# Nanobody substitutions at a binding site on a Heterostelium pallidum peptidylprolyl isomerase

Target sequence: MGVDKVVIKAGNGIKPPKGVTVTVHYIGKLKDGTIFDNSIKKGVPYTFKLGFGKVIKGWDQGVAEMSVGEKAELTITPDLGYGARGIPGVIPGNSVLIFEVELITFK

Starting nanobody: QVQLQESGGGLVQAGGSLRLSCAASGNVYSDMIFGWYRQAPGKEREFVAGIYLGSTVYADSVKGRFTISRDNAKNTVYLQMNSLKPEDTAVYYCAARQPLSPKEYWGQGTQVTVSS

Structure prediction before any mutation:
């Protein structure tokens, strides 16, 4: 149940447990290919506490299934993303989100 | 935590101008998405303007009249409202969020009243 994940590059098999701080790089796109967020372009990796609602639901579900070093494409339905509201000017309402995520490390 | 405090509202005649300010404090990040929303009596809250990493977007009803801007050094977002119409009368709210976070931060609002 949850987000649809397709592995791009295999990781080492060690998955982050709930509650650890994960560090990722990502590119977020709409279904039409429009990039709305890119951690590499912002120059810093993104960190968050996994499984505690610090990110959209699709990320908490999808990243929990990744292992260190893995790069994956997460396809996230609106109910696990930004819903009917979206983020005005950035993400339209009812958007399917496509994230390319690389799990760098956790601690 | 991010706290937002709006200011600059008031009573103004049609055709006039006001500048609203939204002071952000706490853990304010450079990639915060800021927006102005408004709610007129008996109507649903509606989006007015947004700013994200220097890019701006406006509701059709305010394009050409309103300008959103952000001063990163002061952690303050502004809404310059020109050519005001009675239809712009509403409580104006500032909102902020990070792109990936489900958490939205809201101010308490500031009243703008445009008299004919």
């Amino acid at each position: 149940m949850g987000v649809d994940k397709v592995v791009i590059k295999a990781g080492n098999g060690i998955k982050p447990p709930k509650g650890v701080t994960v560090t990722v790089h990502y590119i977020g796109k709409l279904k039409d290919g429009t990039i709305f967020d890119n951690s590499i372009k912002k120059g810093v990796p993104y960190t968050f506490k996994l499984g505690f609602g610090k990110v959209i639901k699709g990320w908490d579900q999808g990243v929990a299934e990744m292992s260190v070093g893995e790069k994956a494409e997460l396809t996230i339905t609106p109910d696990l993303g930004y819903g009917a509201r979206g983020i005005p000017g950035v993400i339209p309402g009812n958007s399917v989100l496509i994230f390319e995520v690389e799990l760098i490390t956790f601690k | 935590q991010v706290q937002l405090q709006e200011s600059g509202g008031g009573l103004v005649q049609a055709g006039g101008s006001l500048r609203l300010s939204c002071a952000a404090s706490g853990n304010v990040y450079s990639d915060m998405i800021f927006g102005w929303y408004r709610q007129a009596p008996g109507k649903e809250r509606e989006f007015v303007a947004g700013i994200y990493l220097g890019s701006t977007v406006y509701a059709d009803s305010v394009k050409g009249r309103f300008t959103i801007s952000r001063d990163n050094a002061k952690n303050t977002v502004y809404l310059q409202m020109n050519s005001l119409k009675p239809e712009d009368t509403a409580v104006y709210y500032c909102a902020a969020r990070q792109p990936l976070s489900p958490k939205e931060y809201w101010g308490q609002g500031t009243q703008v009243t445009v008299s004919s």

Residues are numbered sequentially along each chain, without an antibody numbering scheme. The target site comprised a pocket lined by Y26, F36, Y46, V55, I56, W59, Y82 and F99, with D37 and K42 to one side and a flanking loop from R85 to I91. The nanobody's CDR3 placed L100 in the pocket, its CDR1 and CDR2 reached D37 and K42, and all three CDRs joined framework residues against the loop.

All structures and all changes in binding described here were computed, not measured. Each variant was built on the running best and compared with it.

## CDR3 at the pocket and CDR2 beside it

The CDR3 substitutions L100K, S101W and P102M were predicted to compromise binding severely. No reliable bound arrangement emerged. L100 had rested against the target's Y26, Y46, W59 and F99, where a charged lysine would plausibly be costly to bury, although either other substitution could have contributed.

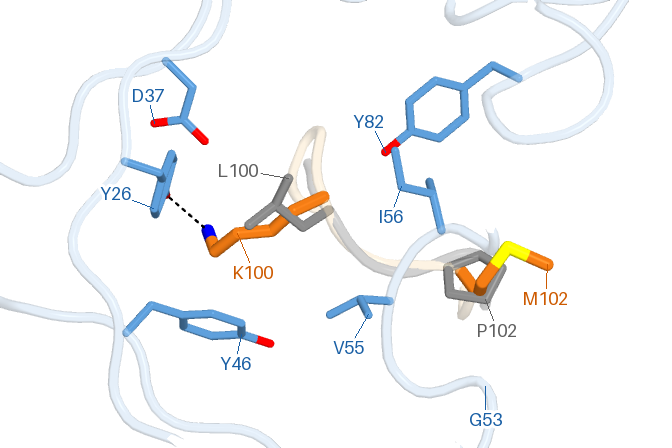
L100K and P102M near target Y26, Y46, V55 and Y82, with old side chains gray, new ones orange and target residues blue. Here and below, any dashes link polar atoms that lie close in one sampled model; a bond that most other predictions lack is treated as absent in the text.

For L53I with P102G, the computed verdict was strong impairment. The complex could not be modelled with confidence. L53 in CDR2 had touched the target's K42, and P102 its V55. Glycine may have loosened CDR3, but its effect was not separated from that of isoleucine.

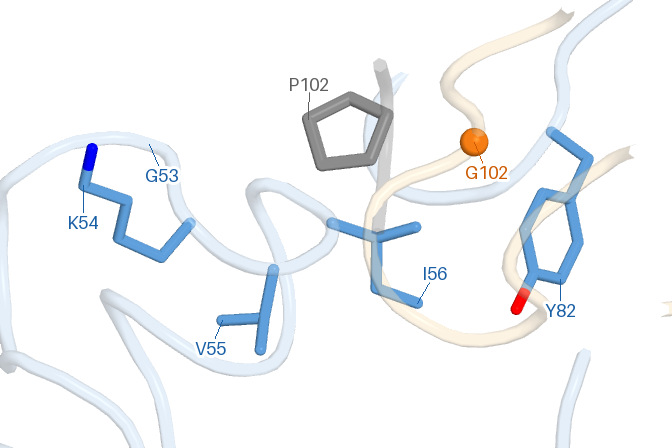
P102G beside target K54, V55 and I56.

Y52Q in CDR2 probably meant a loss in affinity. The tyrosine had hydrogen-bonded to the target's D37 and lain against V90, whereas glutamine held no lasting contact. The aromatic ring's reach and surface therefore appeared useful.

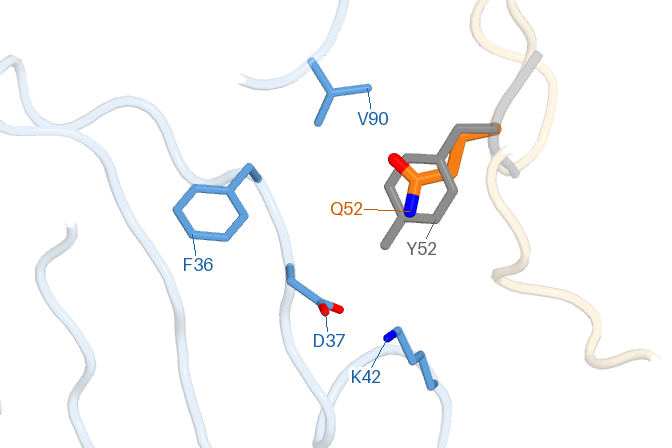
Y52Q near target F36, D37 and V90.

L100P was predicted to be beneficial and became the running best. Proline lost leucine's contact with the target's F99 but retained Y26, Y46, W59 and the backbone hydrogen bond to I56, while its backbone gained a bond to Y82. Nearby, the binder's P99 shifted from target D37 toward Y82 and I87, and its Y52 lost the bond to D37. A rigid, nonpolar ring plausibly suited a pocket that naturally accepts proline.

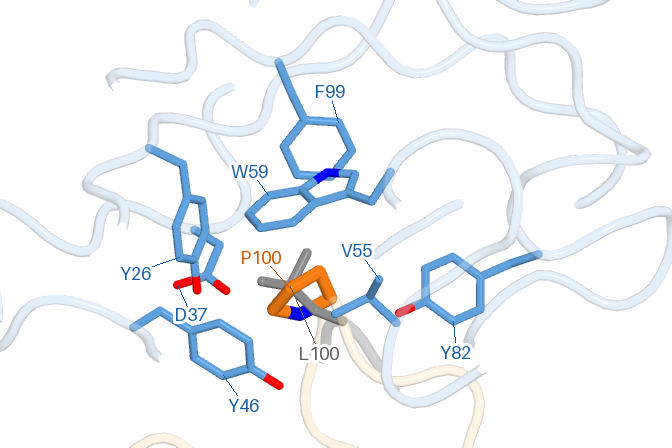
L100P among target Y26, Y46, W59, Y82 and F99.

Introducing P100N and P102F was expected to weaken binding greatly. The model gave no dependable placement. Asparagine would put a polar amide among the pocket's aromatic rings, and phenylalanine might crowd the target's V55 and I56; either could account for the result.

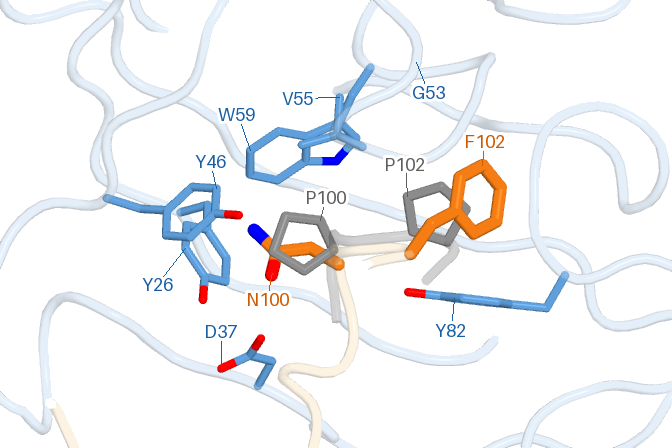
P100N and P102F near target Y26, V55, W59 and Y82.

With V57F and S101E, the predicted verdict was essentially no change. F57 in CDR2 added the target's V90 to the existing G89 contact, and E101 preserved the backbone bond to Y82. Lost contacts of binder P99 with target Y82, and of P100 with Y26, may have offset any gain. Neither substitution was kept.

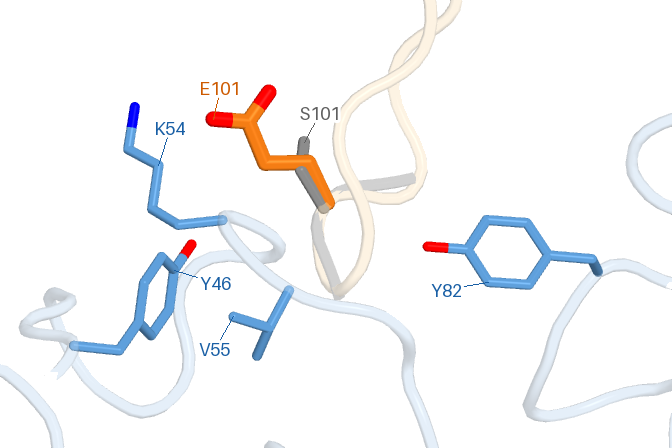
S101E near target Y46, K54 and Y82.

P100W most likely brought a large loss in affinity, according to the model. No credible complex was obtained. Since tryptophan is also hydrophobic, this single substitution suggested that the pocket limited the size and shape of its occupant.

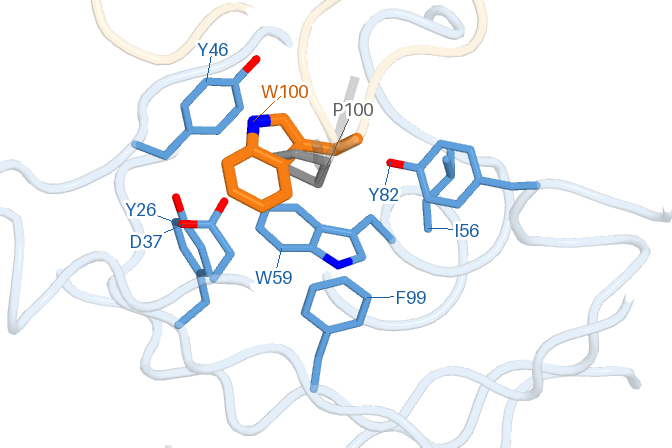
P100W at target Y26, Y46, W59 and F99.

## CDR3 and the pocket rim

The CDR3 pair R97I and S101I was computed to be highly detrimental. The binder's position became uncertain. R97 had lain along the target's I87, and the S101 backbone had bonded to Y82. Branched side chains might have distorted CDR3, but no new contacts were available to test this.

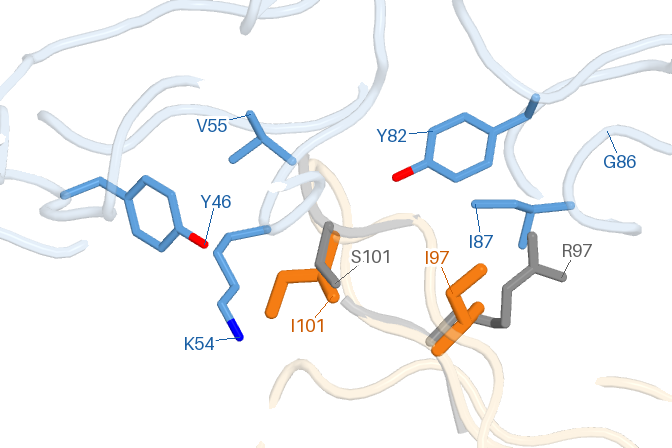
R97I and S101I near target Y46, Y82 and I87.

Together, Y52K, P100N and P102M were predicted to leave binding badly compromised. Again no trustworthy arrangement was found. The variant removed both CDR3 rings that touched the target's W59 and V55, along with the tyrosine that now bonded to the target's F36 backbone and covered V90. Responsibility could not be divided among them.

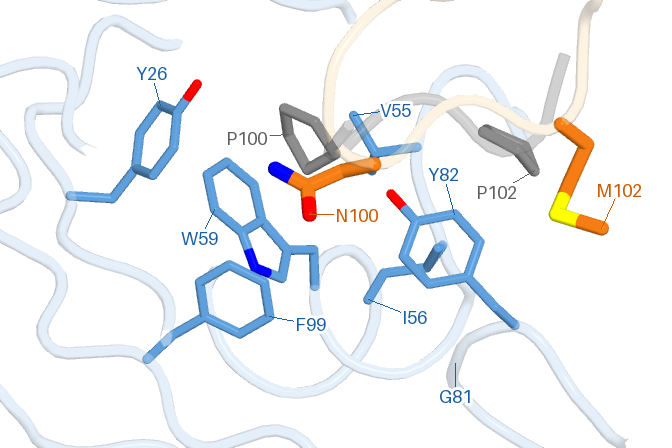
P100N and P102M near target V55, I56, W59 and Y82.

R97H with S101F received a computed verdict of marked impairment. H97 still met the target's I87, and F101 kept the backbone bond to Y82 while adding contact with K54. The binder's P100 lost target Y26, possibly reflecting poorer seating, but these small changes did not explain so large a decline.

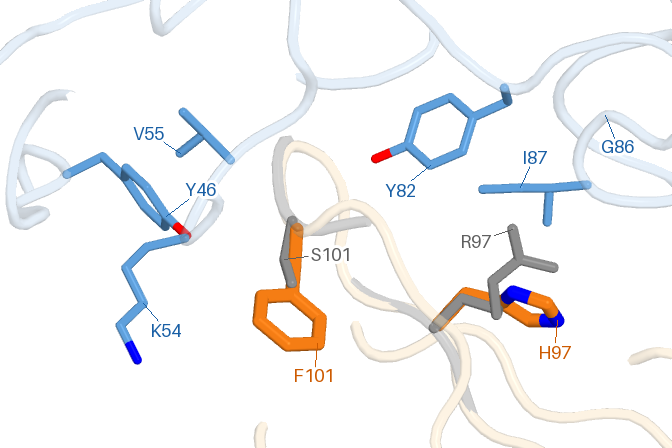
R97H and S101F near target K54, Y82 and I87.

## CDR1, CDR2 and the edges of the site

The estimate for D31S, V57L and P102G was a steep loss in affinity. In CDR1, S31 replaced a salt bridge to the target's K42 with a hydrogen bond, while L57 still touched G89. G102 only grazed V55 and I56, against which proline had packed. Both variants containing glycine here fared poorly, suggesting, without isolating, a need for a side chain.

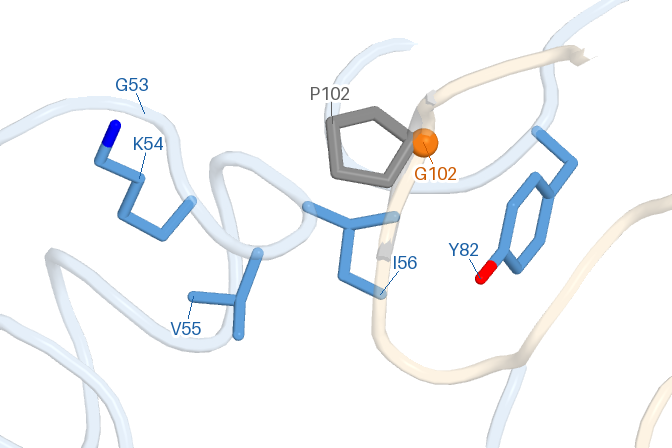
P102G near target V55, I56 and Y82.

The combination of Q98R, S101E and P102A was predicted to be inconsequential. A102 retained the target's V55 and formed a backbone bond with K54, and E101 kept its bond to Y82. R98 in CDR3, replacing a glutamine without steady contacts, approached the similarly charged target K42, perhaps cancelling a benefit. The running best was unchanged.

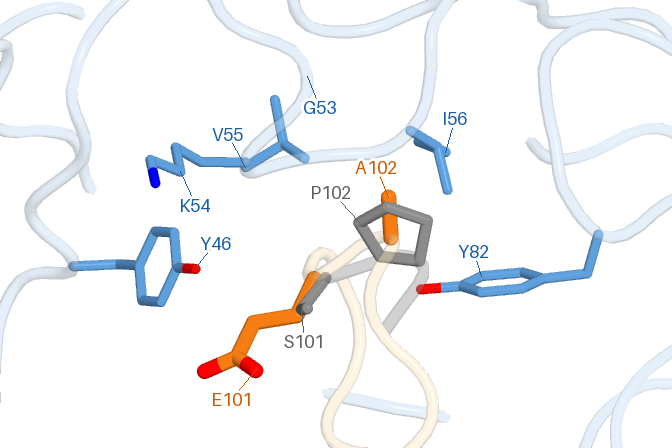
S101E and P102A near target Y46, K54 and V55.

D31N with P99V was expected to leave binding largely untouched. N31 lost the salt bridge to the target's K42 but also escaped the like charge of D37. V99 kept target Y82 and exchanged I87 for F36 and F99. Gains and losses may have balanced, and the pair was not retained.

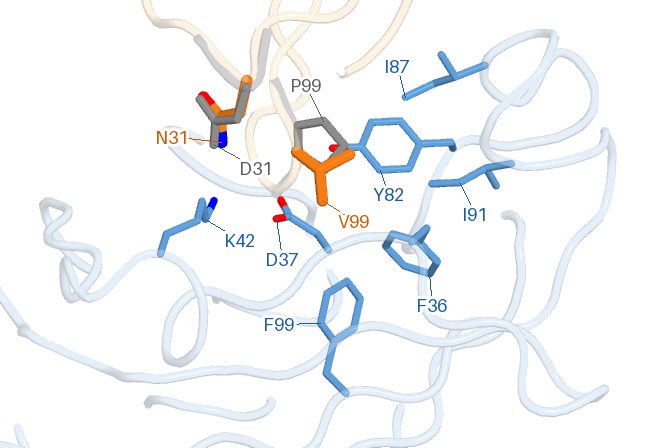
D31N and P99V near target F36, K42, Y82 and F99.

For V57F with Q98R, the computed verdict was improvement, and both entered the running best. The larger F57 spanned the target's G89 and V90, whereas R98 only brushed Y46. Better coverage of the loop was a plausible cause, but each substitution had previously appeared in a neutral variant and neither was tested alone.

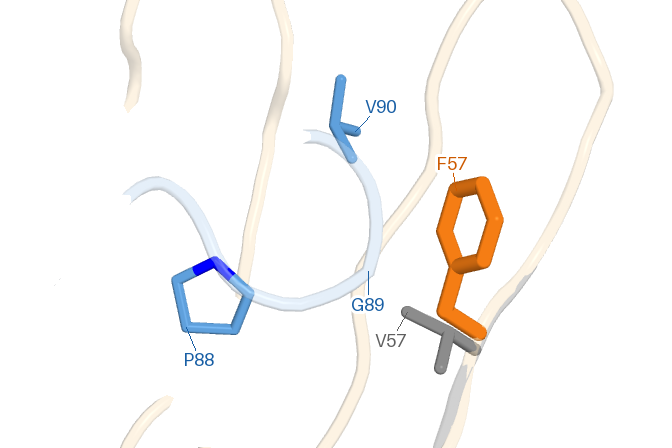
V57F against target P88, G89 and V90.

## The flanking loop and the CDR3 tip

I33P, F57I and S101R probably meant a major loss in affinity. P33 in CDR1 gave up the target's I87, and I57 gave up V90, while R101 kept the backbone bond to Y82. The binder's Y29 took the place of D31 against target K42, and the salt bridge disappeared. Proline may have reshaped CDR1, compounding the thinner packing on the loop.

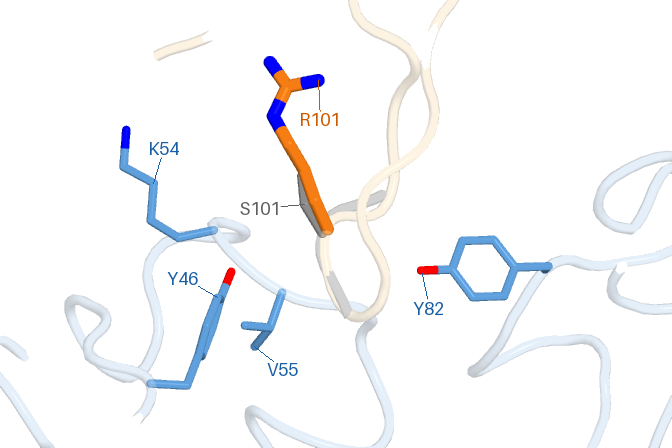
S101R near target Y46, K54 and Y82.

The D31P and S101N variant was modelled as strongly detrimental. P31 touched the target's K42 without a salt bridge, and N101 retained the bond to Y82. The binder's Y52 left target F36 and V90 for D37, and its P99 lost Y82. Because the D31N variant had tolerated losing the salt bridge, this wider rearrangement seemed the likelier cause.

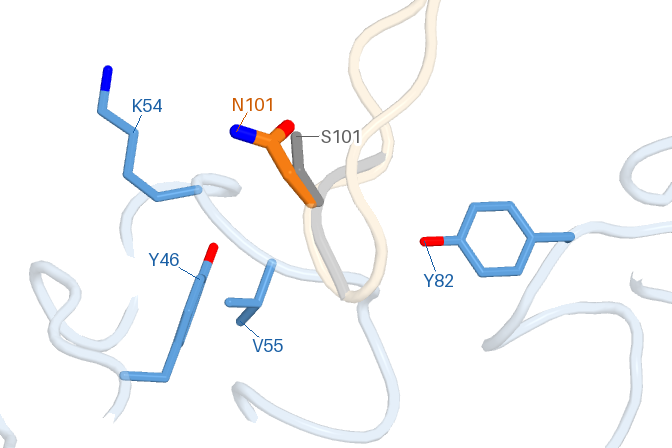
S101N near target Y46, V55 and Y82.

Introducing P99I, S101E and P102A was predicted to improve binding, and all three were retained. I99 kept the target's Y82 and I87, added F36, D37, I91 and F99, and bonded to Y26 through its backbone. E101 packed against and hydrogen-bonded to target Y46, while A102 bonded to the K54 backbone. The latter two substitutions had been part of a neutral variant, which pointed toward fuller hydrophobic filling by isoleucine, although the differing backgrounds prevented firm attribution.

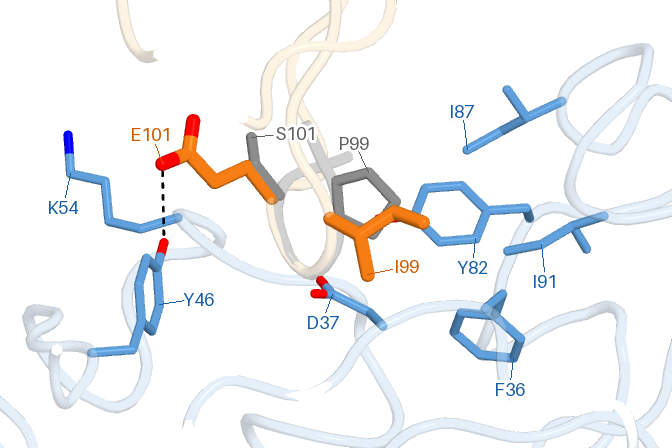
P99I and S101E near target F36, Y46, Y82 and I91.

## Side-chain preferences of the site

The best design overall carried V57F, Q98R, P99I, L100P, S101E and P102A. Its interface was modelled confidently, and its predicted binding was far better than that of the starting nanobody.

Final sequence: QVQLQESGGGLVQAGGSLRLSCAASGNVYSDMIFGWYRQAPGKEREFVAGIYLGSTFYADSVKGRFTISRDNAKNTVYLQMNSLKPEDTAVYYCAARRIPEAKEYWGQGTQVTVSS

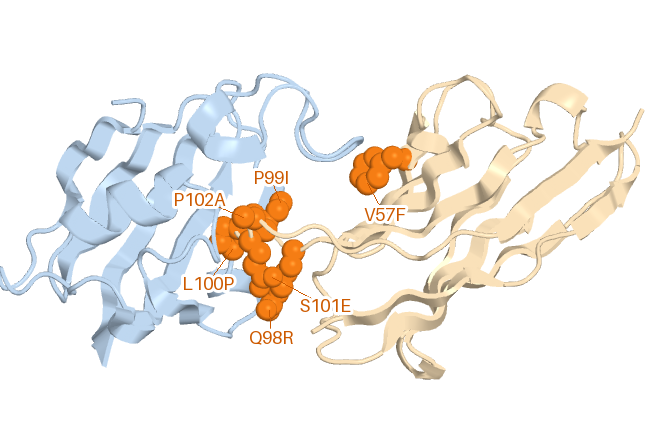
The final complex, with the target pale blue, the binder pale orange and side chains differing from the start as orange spheres.

The predictions favored a CDR3 that filled the pocket with nonpolar side chains and secured it through backbone hydrogen bonds to the target's Y26, K54, I56 and Y82. The clearest preferences, from single substitutions, were proline over leucine or tryptophan at binder position 100, and tyrosine over glutamine at 52. Combined variants supported isoleucine at 99, glutamate or serine at 101, alanine or proline at 102, and phenylalanine at 57. The binder's I33 and R97 continued to cover the flanking loop, while D31 and E104 paired with the target's K42 and R85.

The predictions argued against an oversized residue at 100. Less certainly, because these changes came in combinations, they disfavored polar or charged residues there, glycine or bulky residues at 102, large hydrophobic or basic residues or asparagine at 101, replacement of R97, and proline at 31 or 33.